# Design review: a nanobody against a Halanaerobiaceae DUF1934 family protein

Target sequence, possibly one domain of the DUF1934 family protein: MSRKIELTIKSCQKYPDDGRVEEINSSTEGLIYRKNRLHYLVYNDYSAGLSGVRTTIKIDQACERVLIIRAKPYEYQQTFVNGKKEKGSYQTNYGRIKTAVLTEELKIDLRDKKGSILIDYKLYFNGQYTSRNNLLINWV

Starting nanobody: QVQLVESGGGLVQPRGSLRLSCAASGFTLSNYISSWYRQAPGKEREMVSTIWFSDGSTNYSDSVKGRFTISRDNAKNTVYLHMNSLKPEDTAVYYCNAVNPFLNPWGQGTQVTVSS

Computed backbone of the complex, before any changes:
């Protein structure tokens, strides 16, 4: 039971040192399906340097946890749980880098023909606070 | 839009010096791991130098230690590779890369040729 979707992804990063705001927007086609009562979004990520790498977003049954997974060669895994700090990692040509996110707001809206995920979080890179991030994923 | 643009390559004599620049637009370079790579004809791309976003610490490949220096100018959103005591084996296309969990952009490359 899979359905073609069009995803819009907006990522906004606010940096603490100078208050600079970066915004990255993308749109792509993907699939949504259910497996074992979990929702999965699958798409190819054409963001700069990712060359269409396969990305999976997994939403748990209670809509309280989101896992983002990126495949080889740009492996990335990060869990988001509202109010909690979760470890993650991503692969670079230089090696595997440790991350952590503190999720301050997680809102998930799943409807028959559309949905959204909003994640407001702090990003930590090798233990150091990097940015305040807002990630908005919409699909139809 | 996210872009890296290298400049400063060219033809140089052995023992000469050259400064490469990599200007970033659409993102803040100091929040990424920035690296220089190079690729000589018929060889695989290899890391030359890296500057870490958090504390600005640097790494160098053994082949360039003591001769090359990576630096970053946050006001200009630019990373540099200062190349001294150049050798014919430094001849390559030099690429700039920046990476974080969400982006991994590369520049188009700039040719450095060290002639005899």
């Amino acid at each position: 039971m899979s359905r073609k979707i069009e995803l819009t992804i907006k990522s906004c990063q606010k940096y603490p040192d100078d208050g600079r705001v970066e915004e990255i927007n993308s749109s792509t086609e993907g699939l949504i399906y259910r497996k074992n009562r979990l929702h999965y979004l699958v798409y190819n990520d054409y963001s700069a340097g990712l060359s269409g790498v396969r990305t999976t977003i997994k939403i748990d049954q209670a809509c309280e946890r989101v896992l983002i997974i990126r495949a080889k060669p740009y492996e990335y895994q990060q869990t988001f749980v509202n109010g909690k700090k979760e470890k993650g990692s991503y692969q670079t040509n230089y090696g595997r880098i440790k991350t952590a996110v503190l999720t301050e707001e997680l809102k998930i809206d799943l409807r028959d023909k559309k949905g959204s995920i909003l994640i407001d979080y702090k990003l930590y890179f090798n233990g150091q606070y990097t940015s305040r991030n807002n990630l908005l994923i919409n699909w139809v | 839009q996210v872009q890296l643009v290298e400049s400063g390559g060219g033809l140089v004599q052995p023992r000469g010096s050259l400064r490469l620049s990599c200007a970033a637009s659409g993102f803040t370079l100091s929040n990424y791991i920035s690296s220089w790579y190079r690729q000589a004809p018929g060889k695989e791309r290899e890391m030359v130098s890296t500057i870490w976003f958090s504390d600005g610490s640097t790494n160098y490949s053994d082949s360039v230690k003591g001769r090359f220096t990576i630096s970053r100018d946050n006001a200009k959103n630019t990373v540099y590779l200062h190349m001294n005591s150049l050798k014919p084996e430094d001849t390559a296309v030099y690429y700039c890369n920046a990476v974080n969990p969400f982006l991994n952009p590369w520049g188009q490359g700039t040719q450095v040729t060290v002639s005899s």

The site combines a strand surface rich in aromatic residues with neighbouring loops. The binder's CDR3 lies against target Y76 and Y90 and runs along the target loop from S47 to G49. CDR2 and nearby framework residues gather around target N93, Y94 and I97, while CDR1 meets target Y15 and R20. Numbering is sequential along each chain and follows no antibody scheme.

Structures and outcomes alike are computed: a prediction, not an assay, decides each comparison. Each candidate makes one swap in the binder and is compared with the best design so far.

## 1. Candidate L103R

After L103R, the binder is predicted to bind about as before. In CDR3, L103 rests against target I24, S47 and A48. Arginine keeps the I24 and A48 contacts and adds a salt bridge to target E22, but it no longer packs against S47, and binder T28 loses its hydrogen bond to target R20. The gain and losses may cancel. Leucine stays.

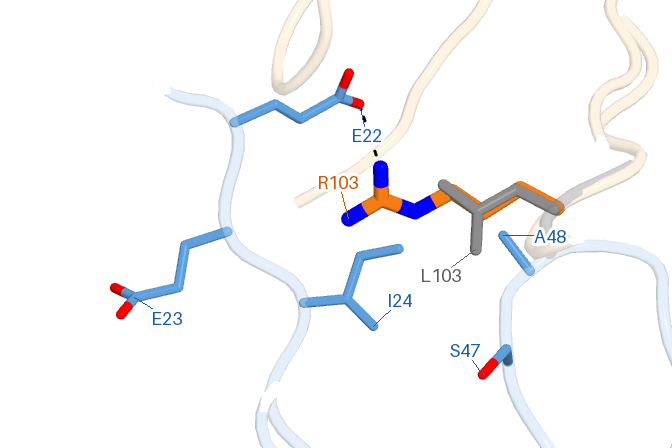
L103R beside target E22, I24, S47 and A48, with the old side chain gray, the new one orange and target residues blue. Here and below, any dashes link polar atoms that lie close in one sampled model; a bond that most other predictions lack is treated as absent in the text.

## 2. Candidate N100L

With N100L, the complex is expected to form less readily. This CDR3 asparagine only grazes target Y90, and the leucine variant cannot be placed reliably on the target, so contacts do not explain the loss. One possibility is that the polar amide supports the loop's shape in a way a hydrocarbon side chain cannot. The swap is dropped.

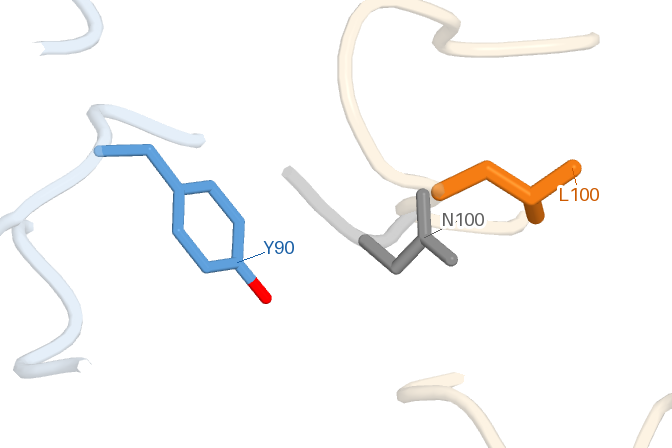
N100L near target Y90, with the variant laid onto the earlier design's pose.

## 3. Candidate N104L

As a variant of the best design so far, N104L is a far weaker predicted binder. N104, in CDR3, makes a backbone-to-backbone hydrogen bond with target A48 and lies against G49. Leucine has the same backbone groups, yet the variant has no dependable binding geometry. Asparagine may favor the local conformation that this close approach needs, and it is retained.

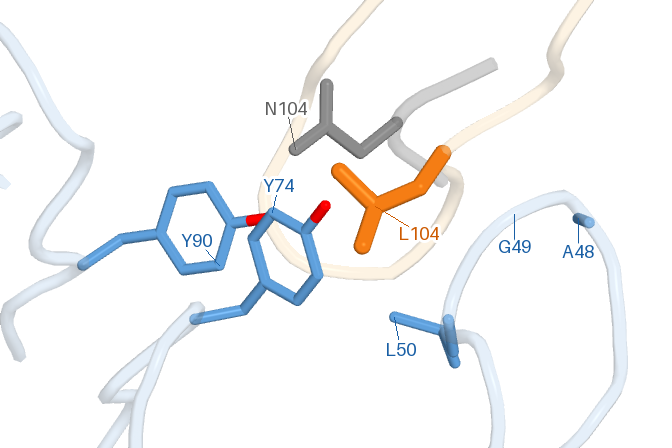
N104L with target A48, G49, L50, Y74 and Y90.

## 4. Candidate S30R

When S30R is applied, binding is predicted to strengthen. S30, in CDR1, has no consistent contact with the target. The longer arginine reaches target D17, packing against it and forming a salt bridge. The gain plausibly comes from giving an unused position a partner on this acidic loop. S30R is carried forward into the best design so far.

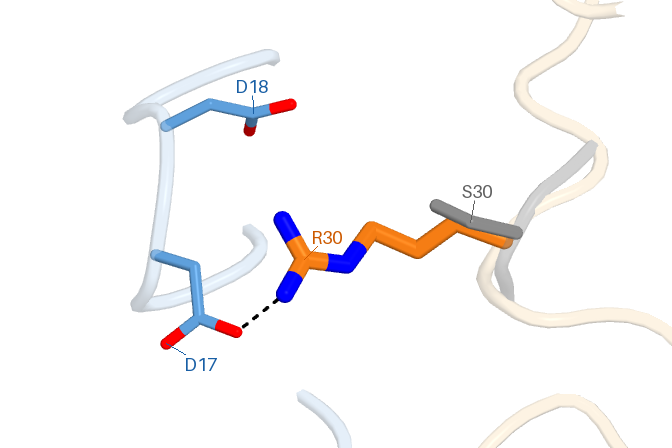
S30R beside target D17 and D18.

## 5. Candidate L103I

For L103I, the model expects binding to hold. Isoleucine preserves this CDR3 position's packing with target I24 and A48 but gives up S47, and neighbouring binder F102 comes away from target I24. Leucine, arginine and isoleucine all offer a stretch of hydrocarbon to I24 and A48, which may be enough here. The design keeps L103.

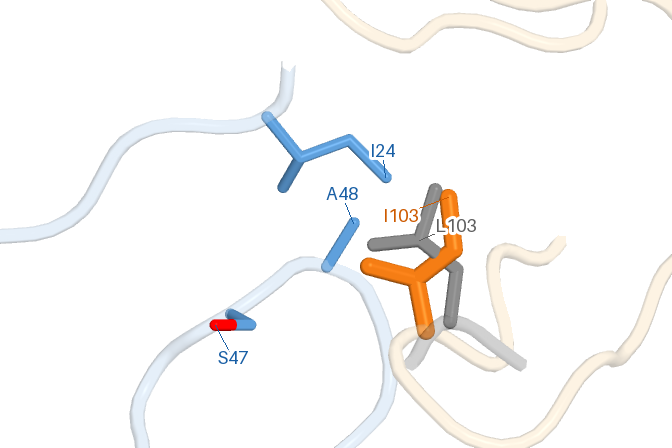
L103I against target I24, S47 and A48.

## 6. Candidate F53M

If F53M is applied, predicted binding stays flat. The CDR2 phenylalanine sits against target F125 and T130, whereas methionine finds no lasting partner. Binder F102 also loses its contact with target I24. Although pairing aromatic rings looks useful, the result suggests that this pair contributes little. The swap is not adopted.

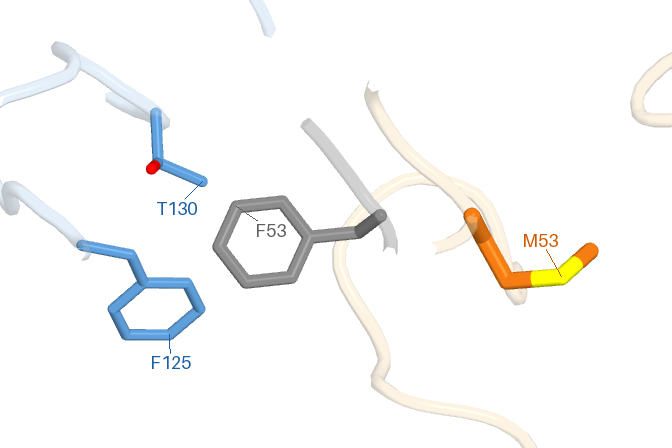
F53M near target F125 and T130.

## 7. Candidate R30Y

After R30Y, the binder is expected to bind much as it does with arginine. The CDR1 salt bridge to target D17 disappears, and tyrosine instead lies along target Y15, P16 and D17. Binder T28 gains packing with target Y15 and E22, while binder F102 leaves target I24. Broader packing seems to compensate for the charge pair, so reaching this loop may matter more than carrying a positive charge. R30 remains.

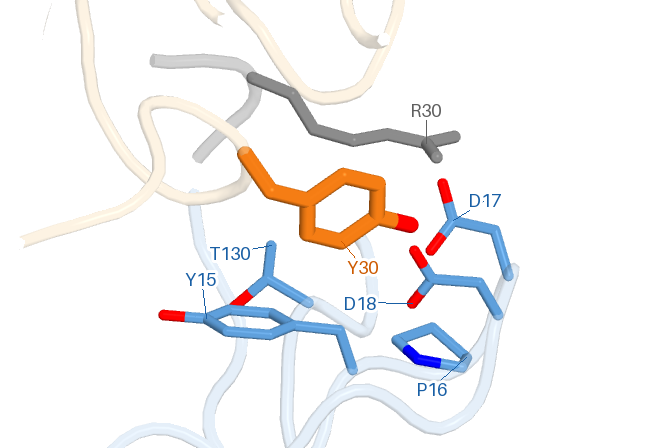
R30Y alongside target Y15, P16, D17 and D18.

## 8. Candidate D55N

If the binder takes D55N, the modelled complex forms about as readily. Aspartate and asparagine both merely brush target Q128 from CDR2, although the variant loses the contact between binder F102 and target I24. Removing the negative charge probably matters little because it has no close partner on the target. D55 stays.

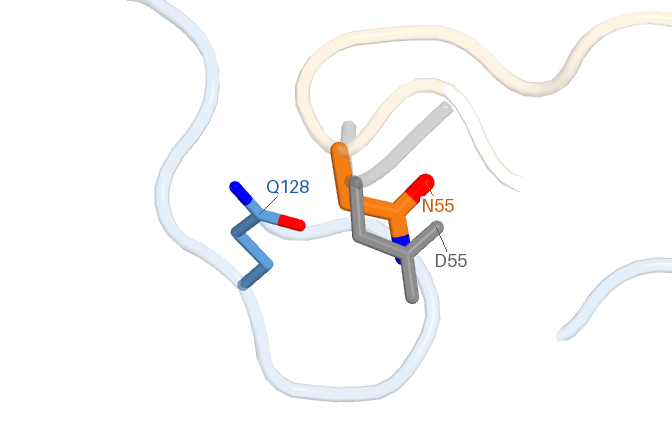
D55N near target Q128.

## 9. Candidate T28S

The T28S variant is predicted to be about as effective a binder. In the best design so far, this CDR1 threonine leans on target R20 and has a backbone hydrogen bond to E22. Serine, a methyl group smaller, keeps the bond but loses the packing. Elsewhere, binder N104 gains contact with target Y74 and binder F102 loses target I24. The methyl appears dispensable, but the swap offers no advantage and is set aside.

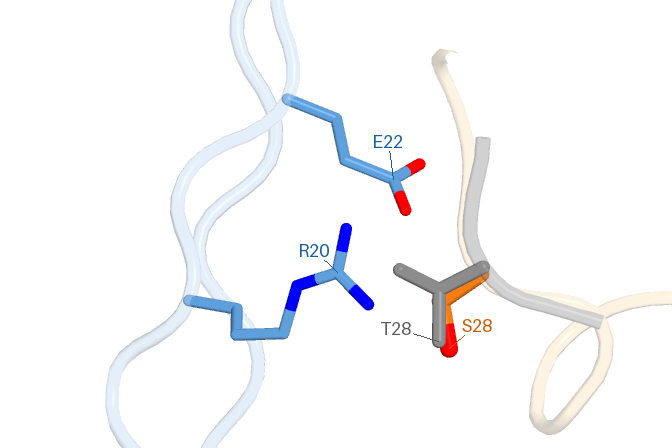
T28S beside target R20 and E22.

## 10. Candidate I33L

When I33L is applied, computed binding is essentially unchanged. Moving the side chain's branch point shifts this CDR1 residue from target I97 to target Y94. Both offer nonpolar surface, so the swap probably trades one hydrophobic contact for a comparable one. The design keeps I33.

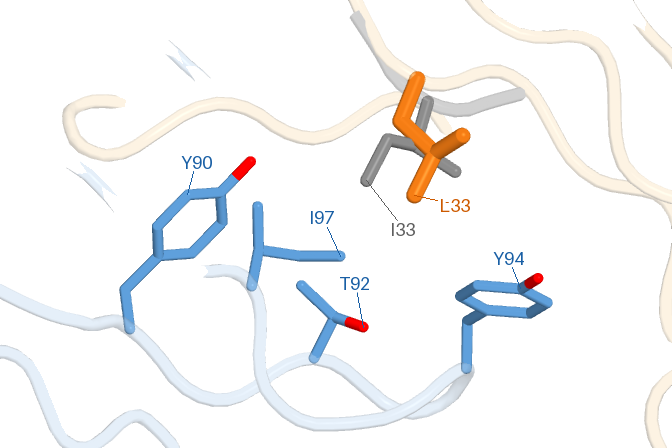
I33L among target Y90, T92, Y94 and I97.

## 11. Candidate S54T

For S54T, the model expects binding to stay level. In the best design so far, this CDR2 serine only skims target Q128, while threonine packs against it and forms a hydrogen bond. The closer contact brings no clear benefit, perhaps because these polar groups are served about equally well by water. S54 is retained.

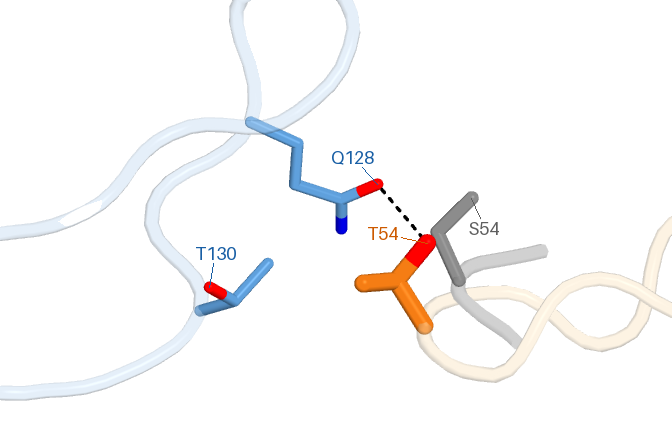
S54T with target Q128 and T130.

## 12. Candidate F27R

If F27R is applied, predicted binding goes down. F27, in CDR1, has only marginal contact with target E22, whereas arginine packs there and forms a salt bridge. Binder G26 gains a backbone hydrogen bond to target R20, and binder N31 and Y37 pick up target F125 and Y94, respectively.

Against these gains, binder V2 loses target A48, binder N31 loses target Y15 and binder W52 loses target Y94. Phenylalanine here often supports the fold of CDR1, so replacing it may unsettle the wider interface at a cost the salt bridge cannot repay. The swap is dropped.

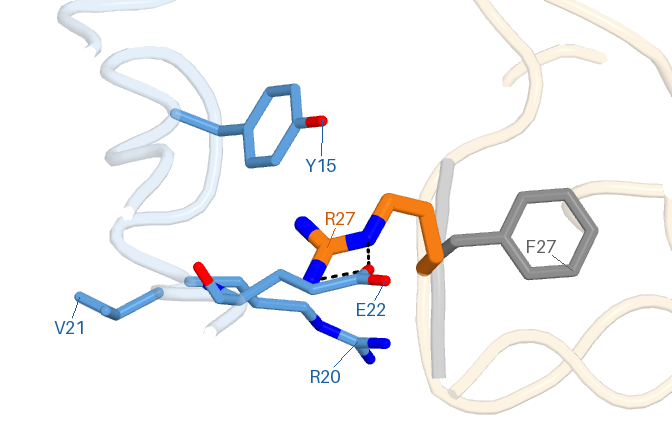
F27R near target Y15, R20, V21 and E22, with the old binder laid onto the new pose.

## 13. Candidate N100W

After N100W, the binder is predicted to bind far more loosely. The asparagine's light touch on target Y90 gives way to a complex too uncertain for its contacts to be read. Both leucine and tryptophan fare worse at this CDR3 position, the bulkier one more so, which suggests a need for a small or polar residue despite the aromatic surface nearby. N100 stays.

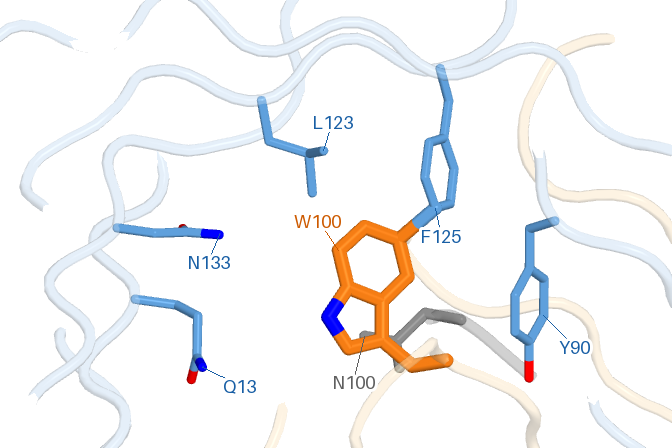
N100W with target Q13, Y90, L123, F125 and N133.

## 14. Candidate W52M

With W52M, the complex is expected to form about as readily. The CDR2 tryptophan rests on target Y94 and I97, while the slimmer methionine makes only glancing contact with those residues and N126. Binder F102 also loses target I24. The large ring seems unnecessary, although the contacts do not explain why losing this packing costs so little. W52 is kept.

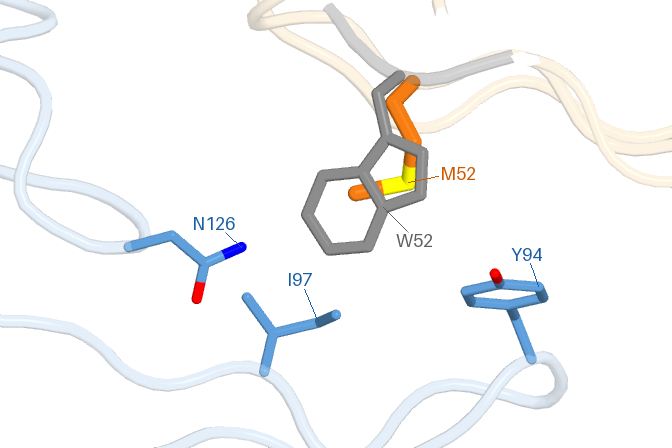
W52M beside target Y94, I97 and N126.

## 15. Candidate T28H

As a variant of the best design so far, T28H is a comparable binder in the prediction. Histidine preserves the CDR1 packing with target R20 and the backbone hydrogen bond to E22, adding a hydrogen bond to R20 and packing with E22. Threonine, serine and histidine all share the backbone bond and fare alike, suggesting that the side chain is secondary here. T28 remains.

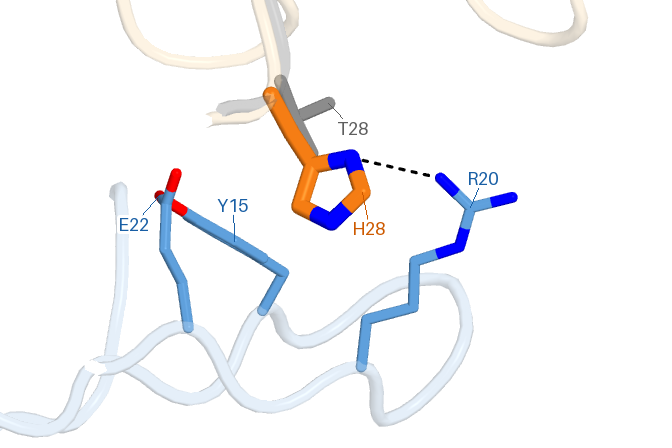
T28H near target Y15, R20 and E22.

## 16. Candidate D55E

When D55E is applied, modelled binding persists at about the same strength. Glutamate extends the CDR2 acid by a methylene but still hardly reaches target Q128, and binder W52 loses its packing with target Y94. Together with D55N, this points to a peripheral position that tolerates modest changes in charge or length. The swap is not carried forward.

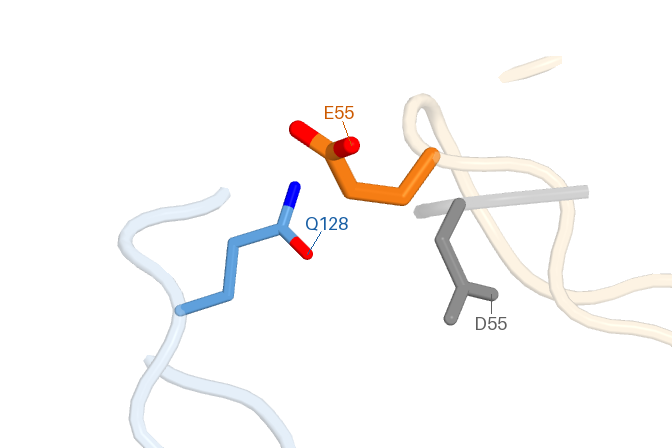
D55E near target Q128.

## 17. Candidate N104T

For N104T, the model expects binding to fall sharply. Asparagine pairs its backbone with target A48 and fits against G49, but the threonine variant yields no trustworthy placement to compare. Threonine is small and polar, so leucine's hydrophobicity cannot be the whole problem at this position. Both results fit the inference that CDR3 relies on asparagine's particular geometry. N104 stays.

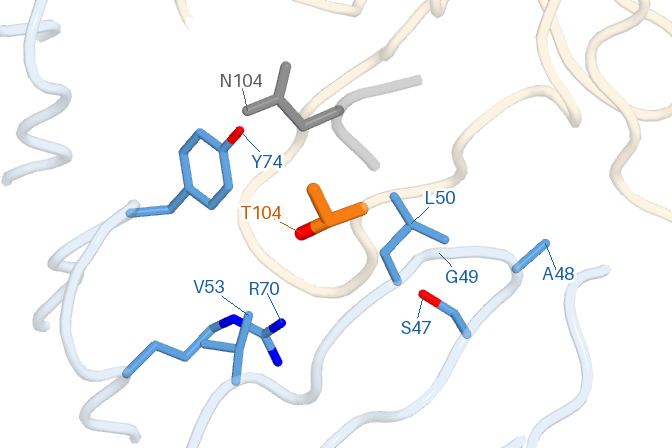
N104T with target S47, A48, G49, L50, R70 and Y74.

## 18. Candidate N31H

If N31H is applied, predicted binding goes up by a large margin. In CDR1, N31 lies against target Y15 and T130. Histidine keeps Y15, gives up T130 and forms a hydrogen bond to target D18. Over in CDR3, binder F102 gains packing with target L123. The imidazole ring plausibly suits a spot that offers both an aromatic neighbour and an acidic one, and better seating of CDR3 may contribute. N31H is kept.

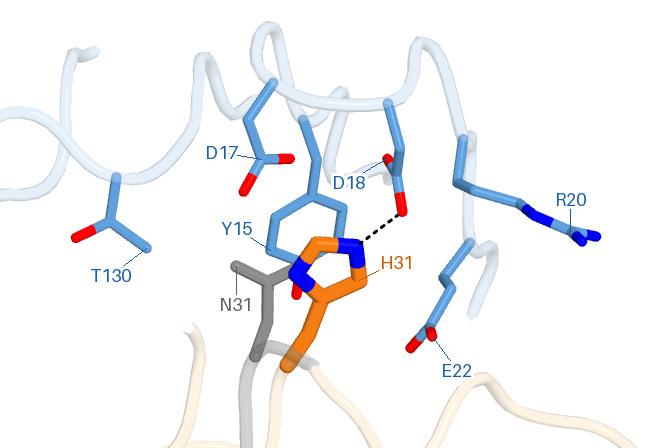
N31H among target Y15, D17, D18, R20, E22 and T130.

## The final design and what this target favors

The best design overall carries S30R and N31H. It is predicted to bind far better than the start, and its interface is modelled with confidence.

Final nanobody: QVQLVESGGGLVQPRGSLRLSCAASGFTLRHYISSWYRQAPGKEREMVSTIWFSDGSTNYSDSVKGRFTISRDNAKNTVYLHMNSLKPEDTAVYYCNAVNPFLNPWGQGTQVTVSS

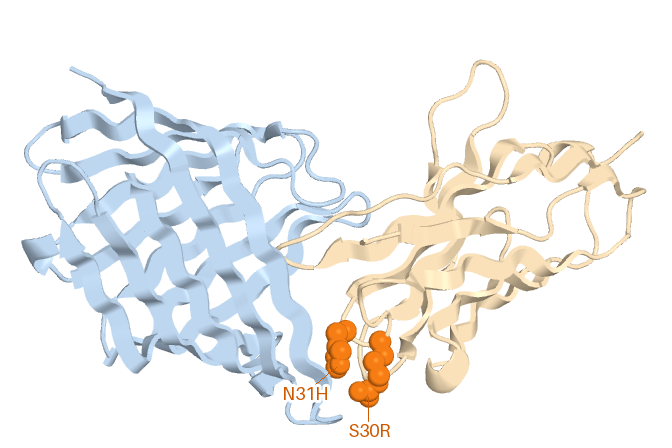
The whole final complex, with the target pale blue, the binder pale orange and the S30R and N31H side chains as orange spheres.

The predictions favor a CDR1 that engages target Y15 and the adjoining acidic loop. Binder position 30 benefits from a side chain long enough to reach it: arginine forms salt bridges with target D17 and D18 in the final complex, and tyrosine does about as well when tested alongside N31. At position 31 they favor histidine, which combines ring packing with a hydrogen bond to target D18.

In CDR3, they favor keeping asparagine at both 100 and 104, with N104 paired to the backbone of target A48. Position 103 accepts leucine, isoleucine or arginine against target I24 and A48. Binder P101 sits on target Y76, Y90 and F125, and binder F102 on target Q13, I24 and L123. Preserving these nonpolar rings is reasonable, though neither position is tested by a swap.

Binder positions 28, 33 and 52 to 55 tolerate the individual swaps tried without a predicted gain, even where contacts are added. The predictions argue against large hydrophobic residues at 100, leucine or threonine at 104, and trading F27 for arginine, even though that swap creates a salt bridge.